# Side-chain swaps in a nanobody against a YecA family protein

The target is a YecA family protein from Pseudomonadota, possibly a single domain of it: MNKGVLAQATVRASEALDAVYRAFEMPAPSRIEGCPCCIDTRGTDVLLATPLREISGMALWRYVSGAFLTVGDEQDFRYLLPRILDVSVSDPANANNPEIVLGKLSLAGWDSWPPHEKAVIEMFVGAWFELALASDLAEADEGWIGWDAESVLCGAARAGVQLDRWLLRLAAPDAAPVLANIRDRFPRKPSGFWEDVPCAFHAVRVFLDQGRA

The starting nanobody, numbered sequentially like the target rather than by an antibody scheme: QVQLVESGGGSVQAGGSLRLSCAASGQTFLIKTMGWFRQAPGKEREGVAALRPSNGSTYYADSVKGRFTVSLDNAKNTVYLQMNSLKPEDTALYYCAAKGWSLTLTNPHARFSYWGQGTQVTVSA

Here is the predicted structure of the unmutated complex.
């Protein structure tokens, strides 16, 4: 039963991802500047020498974690973004969590990007949340509770995405096991990645405290 | 890559206690969740307890809640499973496992990518 729901969520995430690849199709930049010691001997050369859809999550890890701090600029980030999002849902060796990946959108200043680009990214992030929720629900059926939906929720907050519809989604009856797990474990004050988005954290805290009302 | 090594298994009388350890090494930044699983002869492997290193959140299976405690030593990259009030039905091969951050589109259930070799716990009546 939950495998069918998970399969549907997977298809929708794949479709949304294809739309992101199309919207951000562009020539590879000639170089990516950054600290050479932060990446292997080729630095960012591997990222530019490898076809975009073949770049591994491991190869992207140092770029993504350092983006807009020690490496890269908006142009190379936009070129790599479809693959960065792709490995977040497809490559088990990906070391970057949703909070880091989606937080880079804010650092990139994506709020000012063309509307169609923002729309495909928002559509993908929504699909990512549904995939994470479906995955957490499948774990709950097996007697194990996942935390992927909360991680994507926090990432969306760090990207500046309004959470209202996502909190409403968690309140739906079919999401009850995941909502219960989040309610049981969510911190009383901002900690970790939530520290950067205290207003969004508060909105979630209020939502969770309404509880069974 | 991540390597996980369990230790602390053994034999104990019912009502007794054991503490299992799981030392993580290698690219430990890949770890989002560390968990304990167990498999008794003729049964399917089941989740026992889990911990999220980033914020200390814990989860316990109903069958062990109140008796088992999972904890983390960040300095040693080691997760512990304190097992108290042990029962014969807790007899199993106990595995440490770790989960990364990504979801796999082709197999979303492949959530735990790194596994130890297991350590045996035997509880006598």
């Amino acid at each position: 039963m939950n495998k069918g729901v998970l399969a549907q969520a997977t298809v929708r995430a794949s479709e949304a991802l294809d739309a992101v690849y199309r919207a951000f199709e562009m020539p590879a930049p000639s170089r990516i500047e950054g600290c050479p010691c932060c990446i292997d001997t080729r630095g960012t050369d591997v990222l530019l020498a490898t076809p975009l859809r073949e770049i591994s999550g491991m190869a992207l890890w140092r770029y993504v974690s350092g983006a807009f701090l020690t490496v890269g600029d908006e142009q190379d980030f936009r070129y790599l973004l479809p693959r960065i999002l792709d490995v977040s849902v497809s490559d088990p060796a990906n070391a970057n969590n949703p909070e880091i990946v989606l937080g880079k959108l804010s650092l990139a200043g994506w709020d000012s990007w063309p509307p169609h680009e923002k729309a495909v990214i928002e559509m993908f992030v929504g699909a990512w949340f549904e995939l994470a929720l479906a995955s957490d629900l499948a774990e709950a059926d097996e007697g194990w509770i996942g935390w992927d939906a909360e991680s994507v929720l926090c990432g969306a907050a760090r990207a500046g995405v309004q959470l209202d519809r996502w909190l409403l989604r968690l309140a739906a009856p079919d999401a009850a096991p995941v909502l219960a797990n989040i309610r049981d474990r969510f911190p009383r004050k901002p900690s970790g990645f939530w520290e950067d988005v205290p207003c969004a954290f508060h909105a979630v805290r209020v939502f969770l405290d309404q509880g069974r009302a | 890559q991540v390597q996980l090594v369990e230790s602390g298994g053994g034999s104990v009388q019912a009502g007794g206690s054991l503490r299992l350890s799981c030392a993580a090494s290698g690219q430990t930044f890949l770890i989002k969740t560390m968990g304990w699983f167990r498999q008794a002869p003729g049964k399917e492997r089941e989740g026992v307890a889990a911990l999220r290193p980033s914020n200390g959140s814990t989860y316990y299976a109903d069958s062990v809640k109140g008796r088992f405690t999972v904890s983390l030593d960040n300095a040693k990259n080691t997760v512990y499973l304190q097992m108290n009030s042990l029962k014969p039905e807790d007899t199993a091969l106990y595995y440490c496992a770790a989960k990364g951050w990504s979801l796999t589109l082709t197999n979303p259930h492949a959530r735990f990518s790194y596994w130890g070799q297991g350590t045996q716990v035997t509880v006598s009546a």

All structures here, and all verdicts on whether a swap strengthens, weakens or preserves binding, are computed rather than measured.

## The CDR3 loop

The first design, p.His109Tyr, is predicted to diminish binding. The binder's histidine rests against target Leu6, whereas tyrosine lies against target Lys3. Trading a hydrophobic partner for a flexible, charged one may be a poor exchange. The starting nanobody remains the incumbent, the best design so far and the basis for the next.

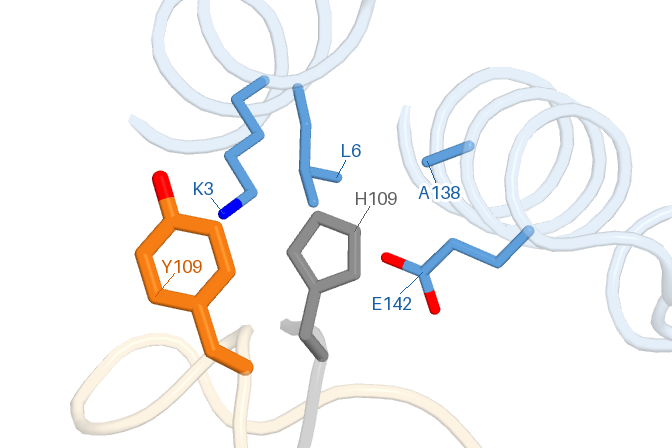
The p.His109Tyr swap, with the old side chain in gray, the new one in orange and target residues, including Lys3 and Leu6, in blue. In every panel, a dashed line is a polar contact in that particular model; the discussion ignores those that don't recur across predictions.

With p.Ser102Val, the predicted effect is deleterious. Serine hydrogen-bonds to the backbone of target Asp91. Valine touches target Ser90, Asp91 and Pro92 but has no hydroxyl, which suggests that extra packing cannot replace the polar bond here. Ser102 stays.

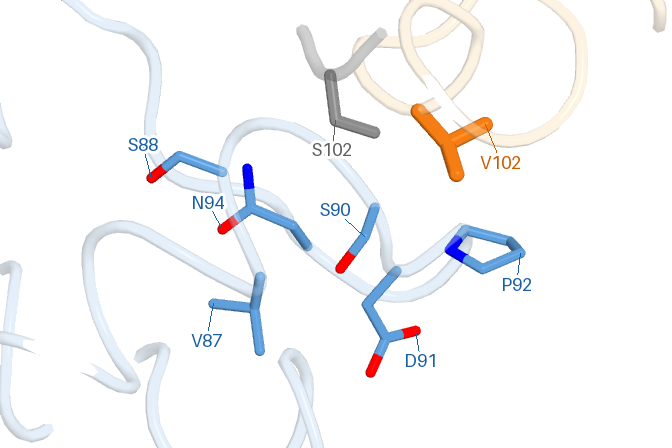
The p.Ser102Val swap beside target Ser90, Asp91 and Pro92.

## CDR1 and CDR2

The swap p.Lys32Gln is predicted to boost binding. A salt bridge to target Asp148 becomes a hydrogen bond to the same residue, so a neutral amide evidently suffices. Meanwhile, binder Arg52 gives up a hydrogen bond to the backbone of target Trp147, gaining a salt bridge to target Glu99 and a hydrogen bond to target Ser151. Binder Arg111 loses its bridge to target Glu142. The benefit may lie partly in this rearrangement, and the design becomes the incumbent.

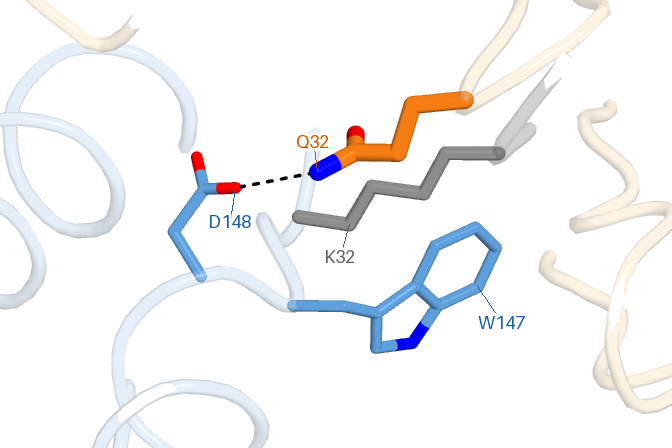
The p.Lys32Gln swap with target Trp147 and Asp148.

Next comes p.Leu51Ile, which is predicted to be deleterious. Both isomers only graze target Trp147, so their own contacts do not explain the result. An indirect effect is possible, since binder Tyr59 comes away from that tryptophan, although binder Thr104 picks up target Pro92. The swap is dropped.

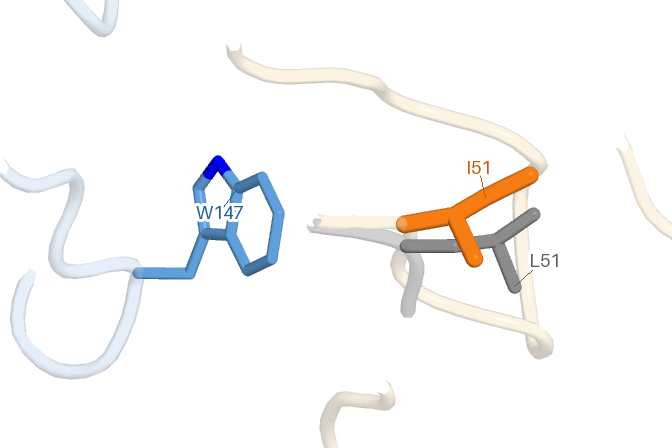
The p.Leu51Ile swap near target Trp147.

The pair p.Phe29Ile + p.Leu30Met is predicted to be beneficial. Phenylalanine at 29 touches target Met58, Trp61 and Ala95, of which isoleucine keeps only Trp61. At 30, leucine meets target Met58 and Ala93, while methionine meets Ala93 and Ala95. Binder Arg52 also picks up a salt bridge to target Glu150, as seen in the starting model. Flexible methionine may fit the two alanines well, but neither swap can be credited alone. Both join Gln32 in the incumbent.

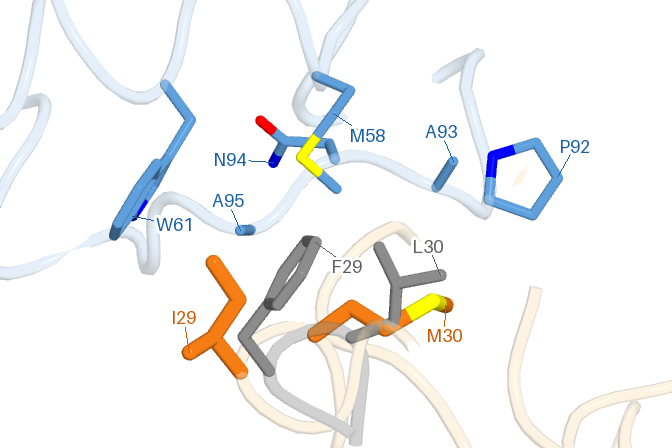
The p.Phe29Ile + p.Leu30Met swaps with target Met58, Trp61, Ala93 and Ala95.

For p.Arg52Lys + p.Ser57Asp, the prediction is neutral. Both positions still lie against target Trp147, but lysine lacks arginine's salt bridges to target Glu99 and Glu150, and binder Arg111 loses one to target Asp148. Perhaps a positive charge near the glutamates is useful even without direct pairing, or perhaps Asp57 compensates. The incumbent is unchanged.

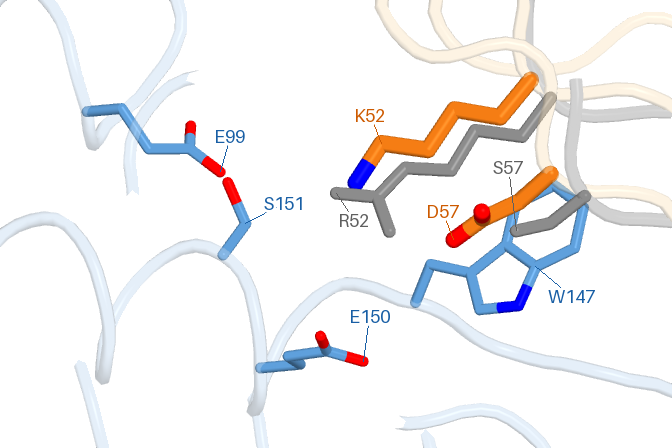
The p.Arg52Lys + p.Ser57Asp swaps with target Glu99, Trp147 and Glu150.

Removing a hydroxyl through p.Tyr59Phe is predicted to boost binding. The ring stays against target Trp144 and Ile145, while the hydrogen bond to the backbone of target Gly143 disappears, as does the bridge from binder Arg111 to target Asp148. A buried hydroxyl has to shed water, and this one's bond may not repay that cost beside two hydrophobic side chains. Phe59 is carried forward.

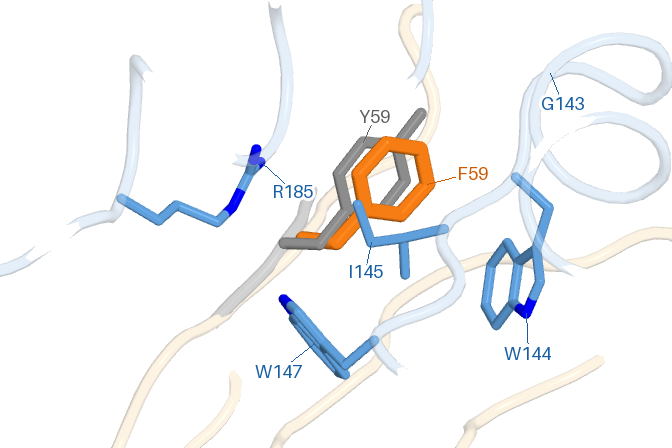
The p.Tyr59Phe swap beside target Gly143, Trp144 and Ile145.

## The target's helices and its tryptophan loop

The design p.Thr33Ile + p.Leu103Arg is predicted to diminish binding sharply. Position 33 touches target Trp147 either way. Binder Leu103, however, nestles against target Leu131, Ala132 and Asp148 and makes main-chain hydrogen bonds with target Ser88 and Ser90. Arginine exchanges all of that for packing and a hydrogen bond at target Ser135. A charge in a largely nonpolar site is the likelier cause, though the swaps are not separated. Neither is kept.

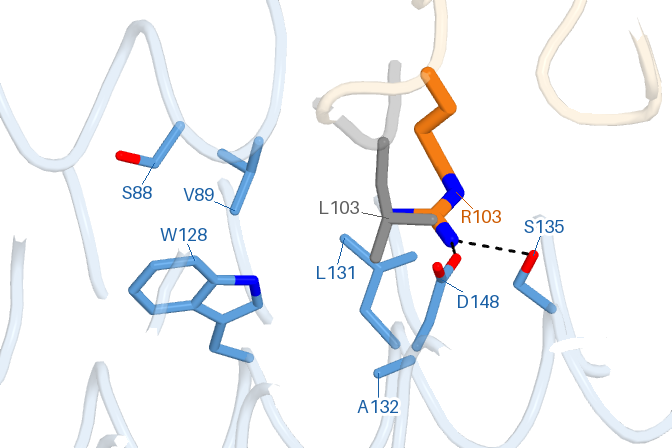
The p.Leu103Arg swap among target Leu131, Ala132 and Ser135.

Combining p.Arg52Ile + p.Leu105Ile is predicted to be strongly deleterious. Isoleucine at 52 still reaches target Trp147 but cannot pair with target Glu99 or Glu150. At 105, isoleucine retains target Thr10 and Val89, including the main-chain bond to Val89, but loses target Ser14. Binder Thr33 also leaves target Trp147. Lost charge and altered branching may both contribute, outweighing a new bridge from binder Lys99 to target Glu139. The incumbent stands.

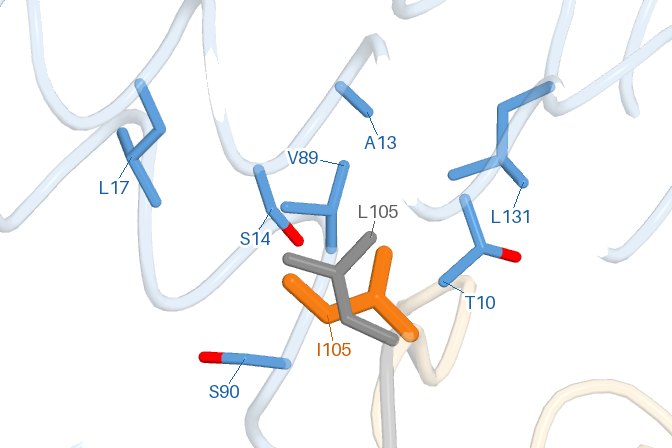
The p.Leu105Ile swap with target Thr10, Ser14 and Val89.

On its own, p.Leu103Phe is predicted to leave binding about the same. The ring keeps leucine's packing partners and adds target Val89 and Ser135. Its main-chain bonding moves from target Ser88 and Ser90 to Val89, while binder Ser102 and Leu105 lose hydrogen bonds to that stretch of backbone. The site seems to accept a larger hydrophobe, with gains and losses cancelling. Leu103 is retained.

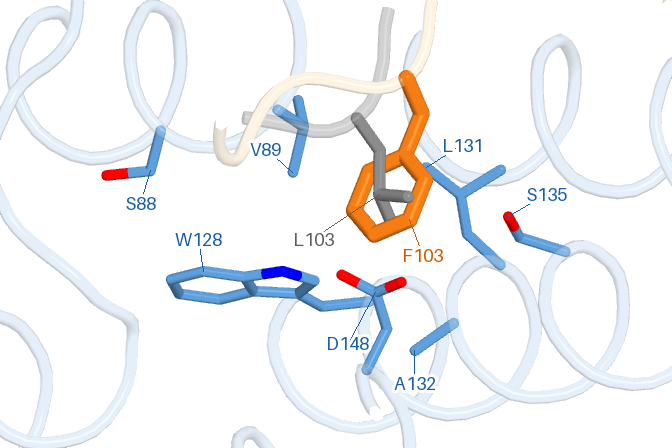
The p.Leu103Phe swap among target Val89, Leu131, Ala132 and Ser135.

With p.Phe112Leu + p.Ser113Arg, binding is predicted to diminish greatly. Phenylalanine lies against target Trp144 and serine just brushes target Pro92, but neither replacement holds a lasting contact. Binder Thr33 and Ala97 now meet Trp144, while other contacts go, including the bridge from binder Arg52 to target Glu150. Losing the aromatic partner of Trp144 is a plausible cause, although Arg113 may share the blame. Both swaps are discarded.

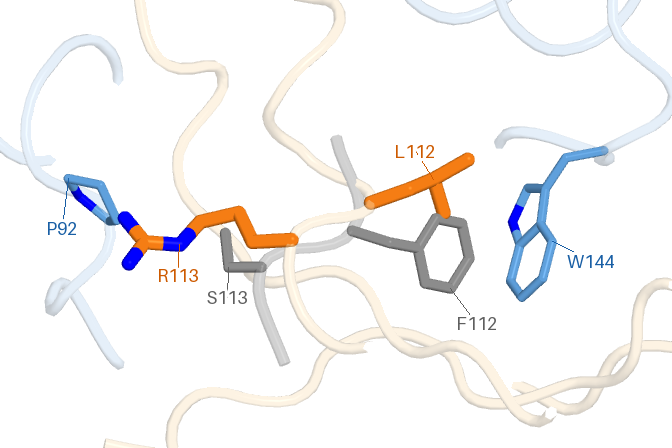
The p.Phe112Leu + p.Ser113Arg swaps with target Pro92 and Trp144.

## The acidic residues around target Trp147

The single swap p.Arg52Asn is predicted to be deleterious. Asparagine maintains contact with target Trp147, but the salt bridges to target Glu99 and Glu150 vanish, and no other contact changes. Read alongside the neutral lysine-containing design, this suggests that positive charge is what matters at 52. The incumbent keeps its arginine.

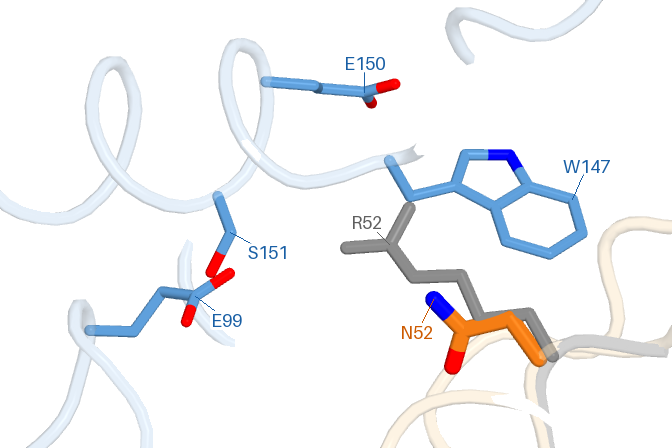
The p.Arg52Asn swap with target Glu99, Trp147 and Glu150.

Pairing the same swap with another, as p.Arg52Asn + p.Lys99Arg, is also predicted to diminish binding. The glutamate bridges are lost again, and arginine at 99 simply reproduces lysine's bridge to target Asp148. Binder Ser102 also loses hydrogen bonds to the backbone of target Val87 and Ser88, and binder Leu103 loses its bond to Ser88. Arg99 does not appear to make up for the missing charge, and neither swap is adopted.

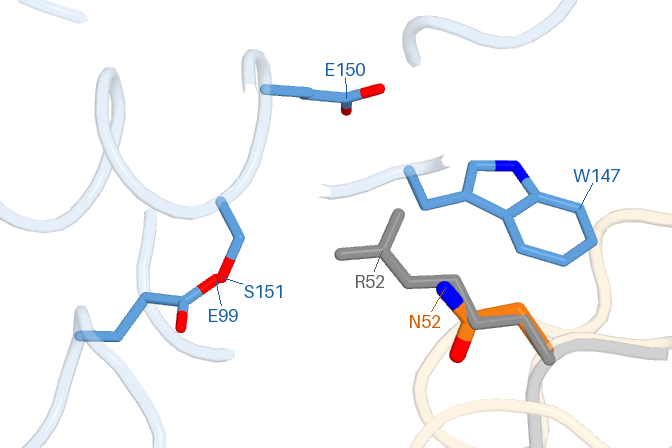
The p.Arg52Asn swap in this paired design, near target Glu99, Trp147, Glu150 and Ser151.

## Nonpolar contacts at target Leu6 and the tryptophan loop

The design p.Thr33Ser + p.Pro108Ala is predicted to be neutral. Threonine's contact with target Trp147 fades to a light touch with serine. Likewise, proline sits against target Leu6, whereas alanine only skims target Leu6 and Glu139. Binder Leu105 also loses its main-chain bond to target Val89. These contacts seem to have some slack, but the incumbent stays in place.

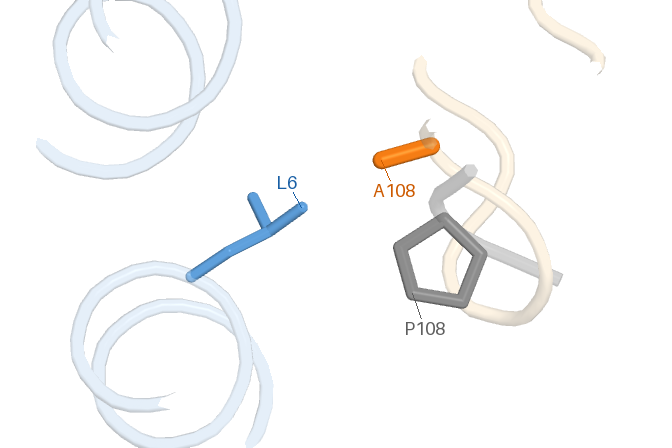
The p.Pro108Ala swap near target Leu6, with the old binder laid onto the new pose.

For p.Leu51Pro + p.Phe59Ala, the predicted effect is severely deleterious. In the incumbent, Leu51 hardly reaches target Trp147, while Phe59 covers target Trp144 and Ile145. The variant cannot be placed reliably on the target, so its contacts are unknown. Proline could distort the strand leading into CDR2, and alanine removes the ring, but both explanations are conjecture. The pair is rejected.

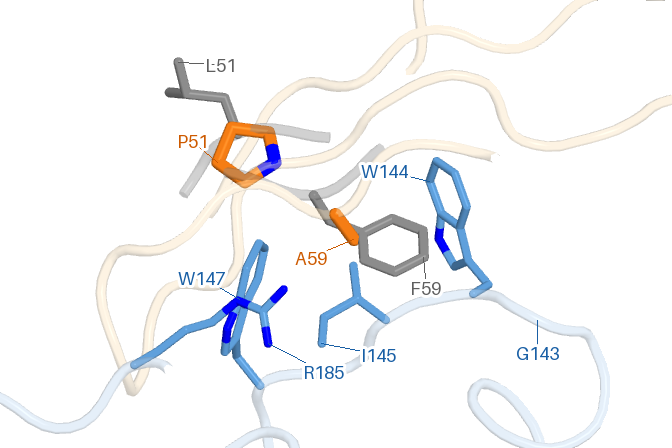
The p.Leu51Pro + p.Phe59Ala variant laid onto the earlier design's pose, with target Trp144, Ile145 and Trp147.

## The whole interface

The best design carries p.Phe29Ile + p.Leu30Met + p.Lys32Gln + p.Tyr59Phe. It is predicted to bind far better than the starting nanobody, and its interface is modelled with confidence.

Its sequence is: QVQLVESGGGSVQAGGSLRLSCAASGQTIMIQTMGWFRQAPGKEREGVAALRPSNGSTFYADSVKGRFTVSLDNAKNTVYLQMNSLKPEDTALYYCAAKGWSLTLTNPHARFSYWGQGTQVTVSA

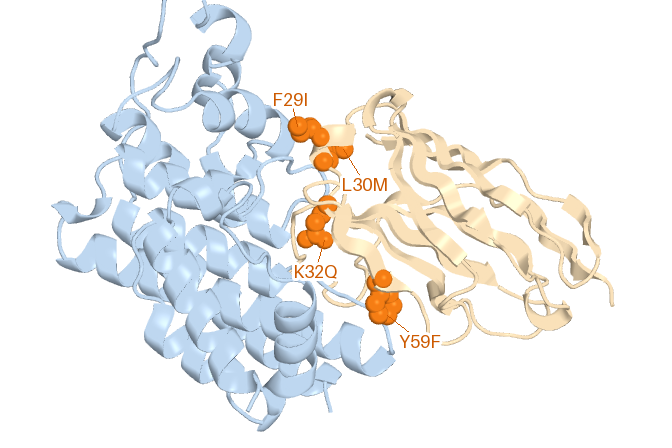
The final complex, with the target in pale blue, the binder in pale orange and the side chains that differ from the start as orange spheres.

The predictions favor a binder that surrounds target Trp144 with aromatic rings: phenylalanine rather than tyrosine at 59 and probably Phe112, alongside the untested Phe37. They favor a positive side chain at binder position 52, facing target Glu99 and Glu150, but neutral glutamine at 32, facing target Asp148. In CDR1, Ile29 and Met30 are preferred as a pair.

In CDR3, the models favor a hydrogen-bonding serine at 102 and a hydrophobe at 103, either leucine or phenylalanine. They also support keeping Leu51, His109 and, less certainly, Leu105, while 33 and 108 tolerate smaller residues. They argue against removing the charge at 52 and, on the evidence of paired swaps only, against arginine at 103, proline at 51 or the loss of the rings at 59 and 112.